Interviewer: The binder covers a stretch of beta strands and adjoining loops on a DfrB family trimethoprim-resistant dihydrofolate reductase from Hyphomicrobiales.

The target is: MAILSALSAAGYAIEAPHKFRILDRVTKISGSSWTGRVVGFYSTKLTPTGYCVESENEPGSVQIYPEAALRTCDGGANG

The starting binder, a 79-residue helical miniprotein, is: GSENVFDQVTRALETLMEQGGLTEQMKENAKESLEHAEEILEAAKKFGDSDKLVRRLAKMVTAYRKVIAKIEEEEEENQ

Predicted structure:
């Protein structure tokens, strides 16, 4: 909520269609088997849609990525 | 709270460095995010974004550099 509050400083939540939502599990499109959860969004002129992602196994390890660098994890139903 | 998202990332990284137990995966992830953060910072300077945004991005860049440096210190201690 605090992160969304910062993004809504203009009196409205950022409404660009976000491919991922807060707490979605995501991974990098290329290479490594790293997994994280979305904890925030950013938007800059260079990167109109960006995500703050916290590594699942390493609380506090937050990365920033443009939307194109991420994909959802195959979460599989639990089942 | 209406804390800016880049300030939140910076604070998370500072807390992470206090916890210890930093890993090689964290170093790789921090290097990727540092590259993105540096690109965003340089674009903000080039396009004349606010001083406040530039300072926030610079702090975040510094935090990523510190994470990487701390991991490299731990590697030297382990020889």
């Amino acid at each position: 909520m605090a992160i969304l509050s910062a993004l809504s400083a203009a009196g409205y939540a950022i409404e660009a269609p976000h491919k991922f939502r807060i707490l979605d599990r995501v991974t990098k499109i290329s290479g490594s088997s790293w997994t994280g959860r979305v904890v925030g969004f950013y938007s800059t002129k260079l990167t109109p849609t960006g995500y703050c992602v916290e590594s699942e196994n390493e609380p506090g390890s937050v990365q920033i990525y443009p939307e194109a660098a991420l994909r959802t994890c195959d979460g599989g139903a639990n089942g | 709270g209406s804390e800016n998202v880049f300030d939140q990332v910076t604070r998370a990284l500072e807390t992470l460095m206090e916890q210890g137990g930093l890993t090689e995966q964290m170093k790789e992830n921090a290097k990727e995010s540092l590259e993105h953060a540096e690109e965003i910072l340089e674009a903000a300077k080039k396009f004349g974004d606010s001083d406040k945004l530039v300072r926030r991005l610079a702090k975040m860049v510094t935090a990523y550099r510190k994470v990487i440096a701390k991991i490299e210190e731990e590697e030297e201690e382990n020889q």

How are replacements judged?

Designer: Each design is compared with the template, the best so far. All structures and outcomes are computed, without experimental confirmation.

Interviewer: Does binding rise after E3L+L13R?

Designer: No, it is predicted to fall sharply. Binder E3, in a loop, has no steady contact, while L13 in helix 1 grazes target V62. The variant has no reliable placement. Charging a hydrophobic position may disturb packing, though either replacement could be responsible.

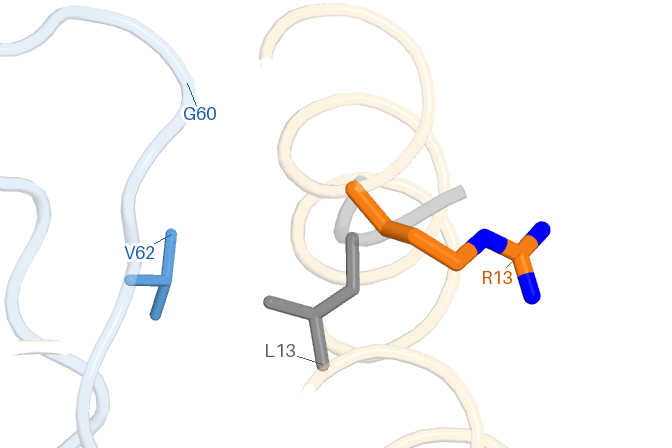
L13R near target G60 and V62, with the old side chain gray, the new one orange and target residues blue. Only one of the repeated predictions is pictured each time, with dashes for its possible hydrogen bonds; some don't hold up in repeat predictions, and the text doesn't count them.

Interviewer: What does E39V+F47Q do to complex formation?

Designer: It is predicted to be disfavoured. In helix 2, V39 rests against target L46, which glutamate only brushed, and Q47 meets target K45 as phenylalanine did. The contacts don't explain the decline, though glutamine may cover lysine's hydrocarbon stem less well.

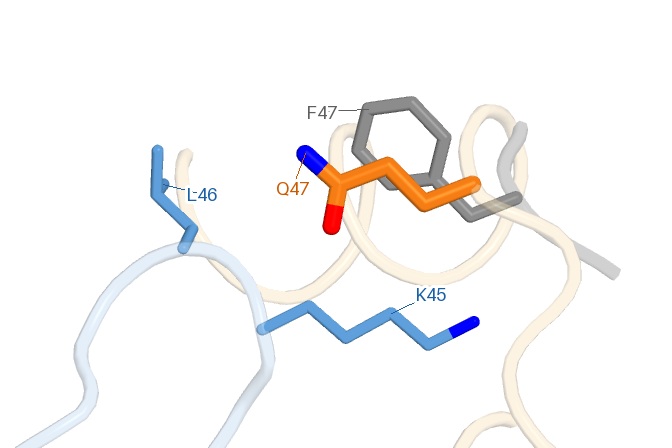
F47Q beside target K45 and L46.

Interviewer: Could H36I+I40L cost the binder some grip?

Designer: No, the predicted grip tightens, and this becomes the template. In helix 2, position 36 keeps target I64 and trades P66 for Y65. Position 40 retains target Y42 and T44 and adds L46. These aliphatic side chains probably fit the largely hydrophobic patch better, but neither earns the credit alone.

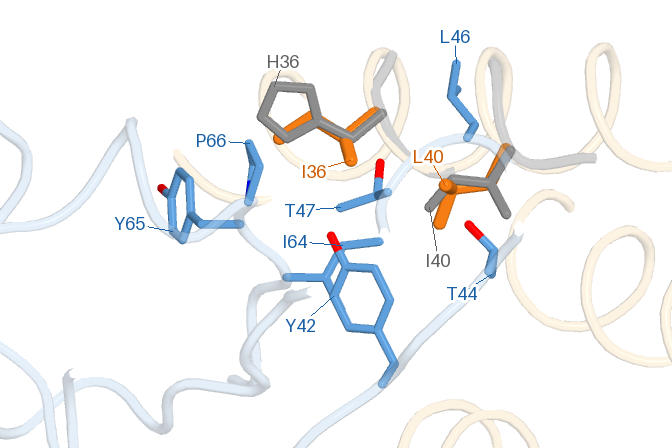
H36I+I40L among target Y42, T44, L46, I64, Y65 and P66.

Interviewer: Does L16P+S33D raise binding?

Designer: No, predicted binding drops steeply. In the template, L16 lies against target G60 and S61, and binder S33 touches target Q63 and hydrogen-bonds to the I64 backbone. No dependable arrangement emerges afterwards. Proline may break helix 1, and aspartate may bury a charge where a small hydroxyl fits.

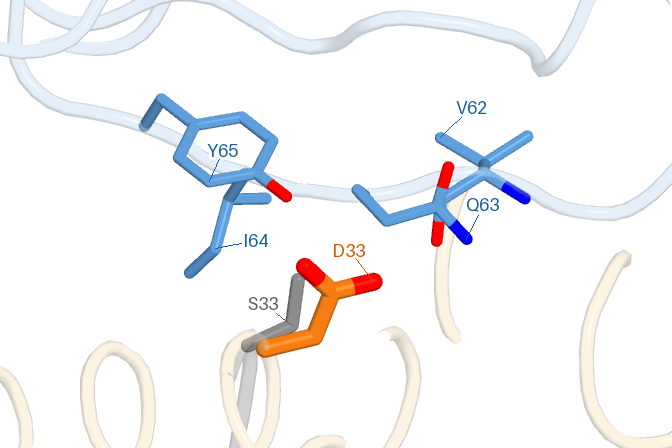
S33D, laid onto the template's pose, near target V62, Q63, I64 and Y65.

Interviewer: How does Q25F+M26R affect complex formation?

Designer: It is predicted to be strongly disfavoured. Both original residues, early in helix 2, lean on target E58. Arginine might seem a natural partner for that glutamate, yet the variant cannot be placed with confidence. Fit may matter more here than opposite charge.

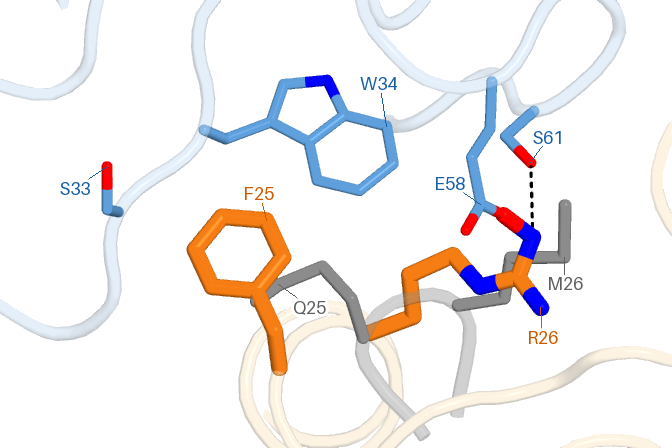
Q25F+M26R near target S33, W34, E58 and S61.

Interviewer: Could E39N+L40W loosen the grip?

Designer: Yes, the modelled grip loosens greatly. Binder E39 only skims target L46, but L40 nestles against Y42, T44 and L46. With no convincing complex to inspect, I can only suspect that tryptophan is too large for that space.

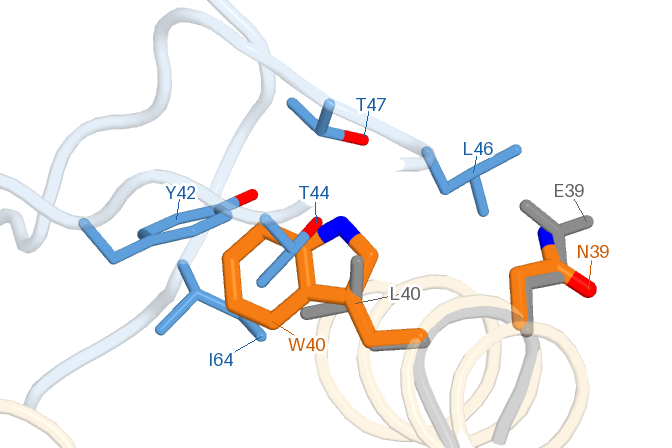
E39N+L40W, overlaid on the template's pose, near target Y42, T44 and L46.

Interviewer: Does binding improve with Q25P+A37L?

Designer: No, it is predicted to fall a long way. Binder Q25 contacts target E58 and A37 just reaches target I64, whereas the variant's position is uncertain. Proline could distort the start of helix 2, and leucine could crowd a spot sized for alanine.

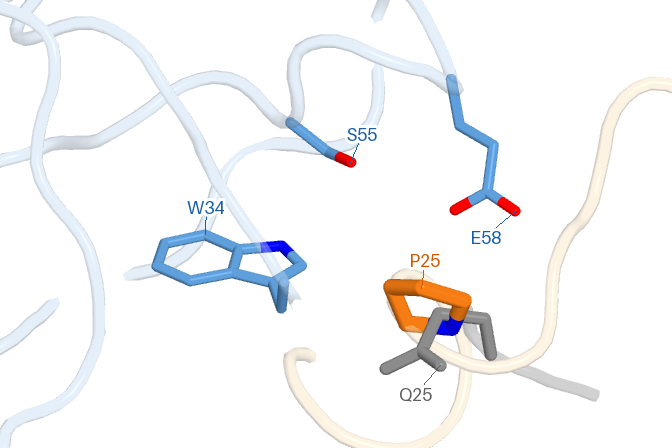
Q25P, set on the template's pose, near target W34, S55 and E58.

Interviewer: What is expected of complex formation with E32D+F47L?

Designer: It is predicted to be favoured, and both replacements join the template. The shorter D32 in helix 2 keeps the salt bridge to target K28 and the hydrogen bond to Y65, and now also packs against Y65. Binder L47 still touches target K45 and adds a backbone hydrogen bond to it, although binder D49 loses its salt bridge there. Either closer fit might account for the gain.

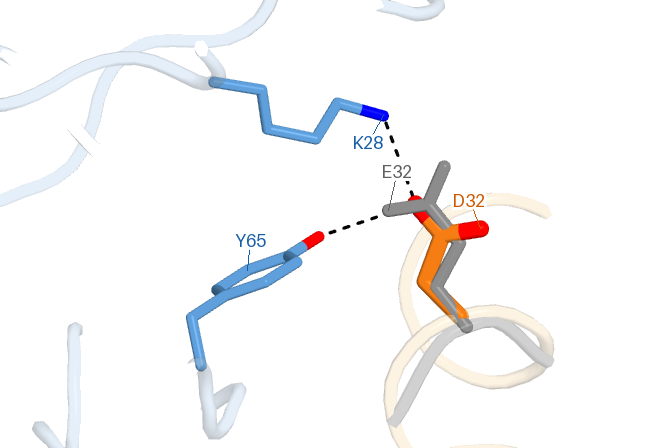
E32D beside target K28 and Y65.

Interviewer: Could D32E+I36T weaken the hold?

Designer: Yes, the predicted hold weakens. E32 keeps its salt bridge to target K28 and T36 stays against target I64, but both positions lose target Y65. Binder M26 also loses target S61. This suggests that a short acid and a hydrophobic neighbour together suit the tyrosine's hydroxyl and ring.

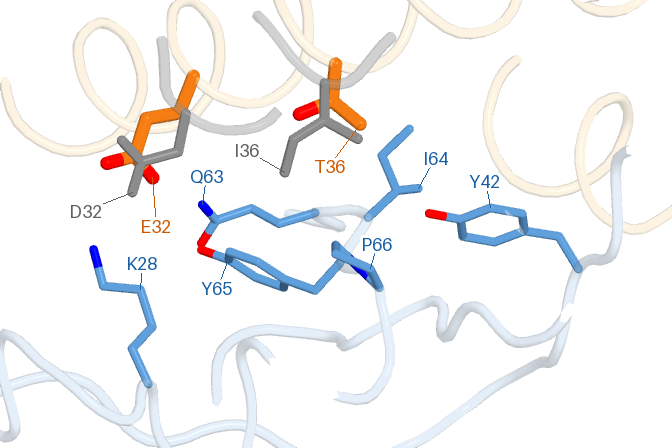
D32E+I36T near target K28, I64 and Y65.

Interviewer: Does M26G+D49N increase binding?

Designer: No, computed binding falls drastically. Binder M26 spans target E58 and S61, and loop residue D49 touches target K45. The variant finds no credible binding mode. Glycine removes a packing side chain and tends to destabilise helices, a plausible cause, though D49N may contribute.

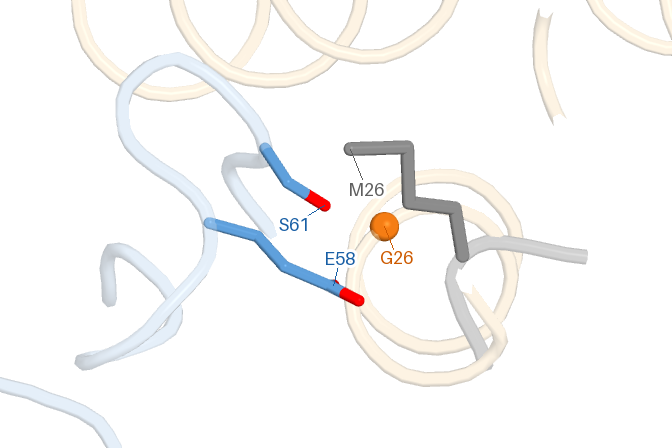
M26G, superimposed on the template's pose, near target E58 and S61.

Interviewer: How does the complex fare with L40N+G48Q?

Designer: Its formation is predicted to be heavily disfavoured. Binder L40 fills the patch of target Y42, T44 and L46, while G48 grazes target K45; the new contacts are unknown. Polar asparagine probably suits that patch poorly, and the binder's loop may need glycine's flexibility.

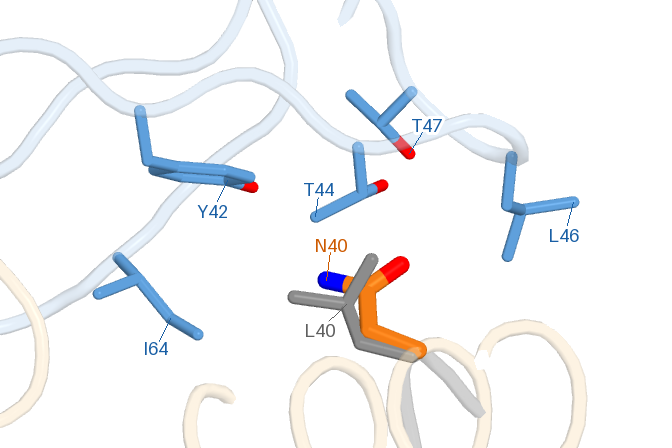
L40N, laid onto the template's pose, near target Y42, T44 and L46.

Interviewer: Might F6W+N29H cost some grip?

Designer: Yes, a great deal in the prediction. F6 in helix 1 sits against target Y42 and T44, while N29 in helix 2 hydrogen-bonds to target S55 and touches Q63. Both replacements add bulk, which may be why no trustworthy pose results.

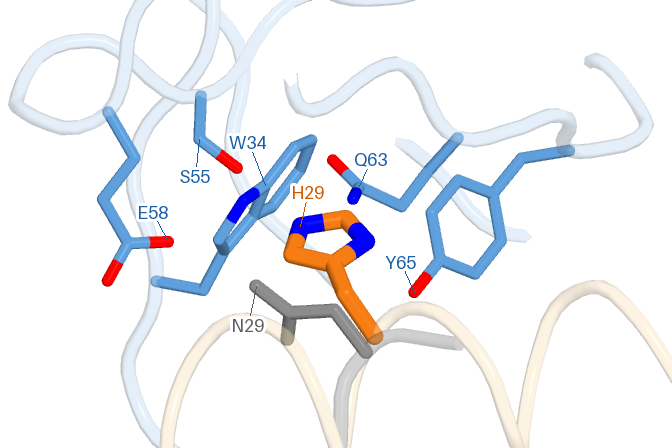
N29H, overlaid on the template's pose, near target W34, S55 and Q63.

Interviewer: Does binding rise with N29V+I36M?

Designer: No, it is expected to fall sharply, and the binder's placement becomes unclear. Valine's side chain cannot make asparagine's hydrogen bond to target S55. Methionine stays hydrophobic, but being longer and more flexible, it may not match isoleucine's fit on target I64 and Y65.

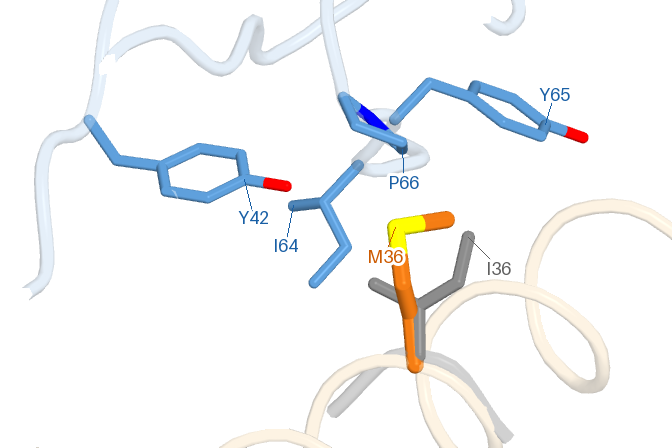
I36M, set on the template's pose, near target Y42, I64, Y65 and P66.

Interviewer: What does T23N+A37L mean for complex formation?

Designer: It is predicted to be strongly disfavoured, with no reliable arrangement. In the template, loop residue T23 hydrogen-bonds to target E58, and A37 lightly touches target I64. Both designs carrying A37L fare very poorly, which hints at crowding, although neither isolates it.

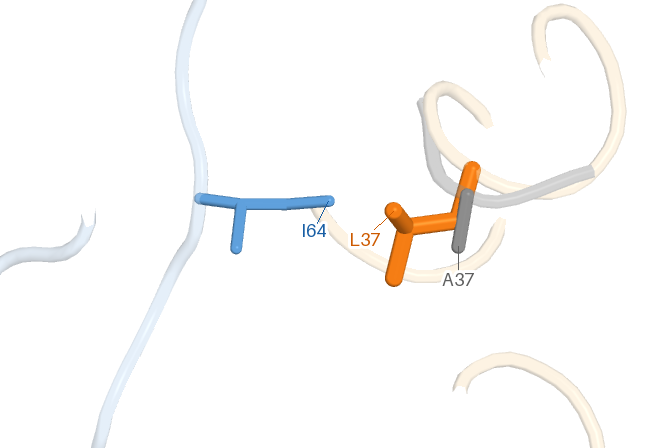
A37L, superimposed on the template's pose, beside target I64.

Interviewer: Could L16H+L47E reduce the grip?

Designer: Yes, the modelled grip loosens. H16 keeps leucine's contacts with target G60 and S61. E47 touches target K45 but loses the backbone hydrogen bond and forms no salt bridge. Binder D49 regains its bridge to that lysine and T23 gains packing against target E58, apparently without compensating.

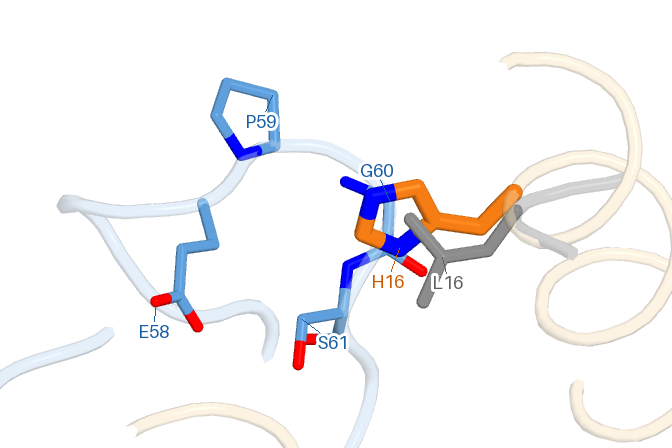
L16H beside target E58, P59, G60 and S61.

Interviewer: Is binding stronger after F6W+M60I?

Designer: No, it is predicted to be far weaker. Binder F6 covers target Y42 and T44, and M60 in helix 3 brushes target I64; the variant has no well-defined pose. Tryptophan again looks too bulky, but branched isoleucine could also upset the binder's core.

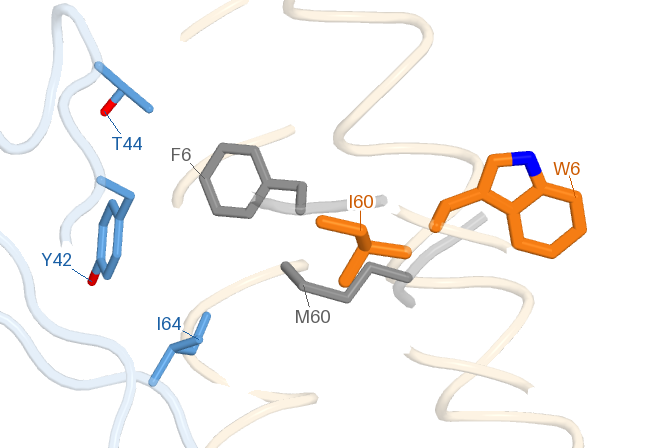
F6W+M60I, laid onto the template's pose, near target Y42, T44 and I64.

Interviewer: How does F6L+A12T affect complex formation?

Designer: It is predicted to stay about the same, so the template stands. L6 keeps target Y42 but loses T44, while T12 settles against target G60, which alanine only skimmed. Elsewhere, binder G48 and D49 gain hydrogen bonds to target K45, and binder L16, D32 and L40 lose some packing. The gains and losses may cancel.

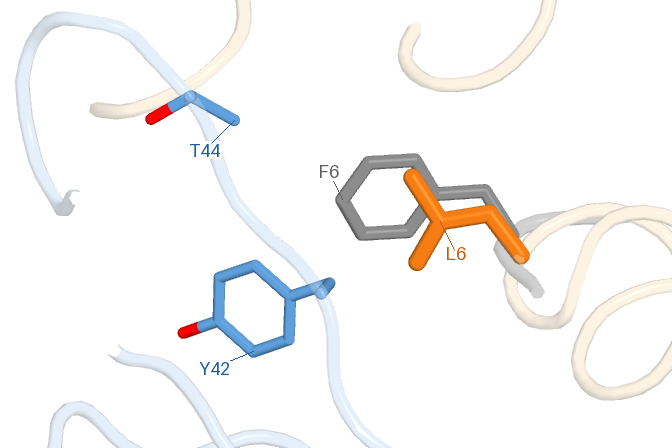
F6L beside target Y42 and T44.

Interviewer: Which design is best overall?

Designer: The one carrying E32D+H36I+I40L+F47L, predicted to bind far better than the start, with a confidently modelled interface.

Its sequence is: GSENVFDQVTRALETLMEQGGLTEQMKENAKDSLEIAEELLEAAKKLGDSDKLVRRLAKMVTAYRKVIAKIEEEEEENQ

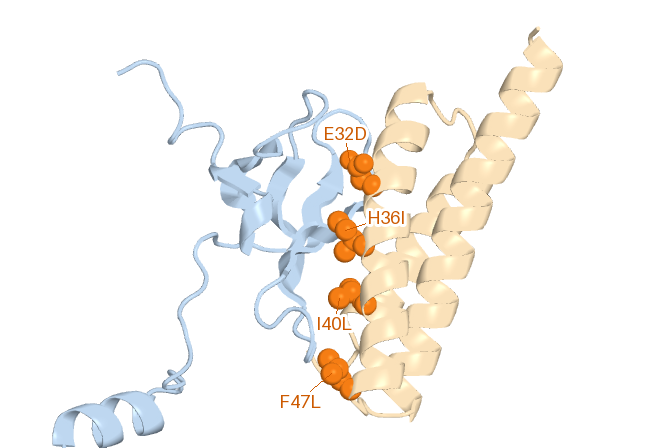
The final complex, with the target pale blue, the binder pale orange and the side chains of E32D+H36I+I40L+F47L as orange spheres.

Interviewer: What does this target want from a binder?

Designer: The predictions favour medium-sized aliphatic side chains along helix 2: I36 on target I64 and Y65, L40 on target Y42, T44 and L46, and L47 along target K45. Binder V5, F6, V9, L16 and M26 extend that hydrophobic cover, with leucine apparently tolerated at position 6.

They also favour keeping the polar anchors: a short acid at 32 for target K28 and Y65, T23 for target E58, N29 for target S55, and binder S33 and Y64 for the backbone of target I64 and V62, respectively.

Because replacements come in pairs, individual warnings are inferences. Still, the predictions argue against proline or glycine in the binder's helices, tryptophan at 6 or 40, extra bulk at 37, new charges at 13, 26 or 33, and polar side chains at 36, 40 or 47.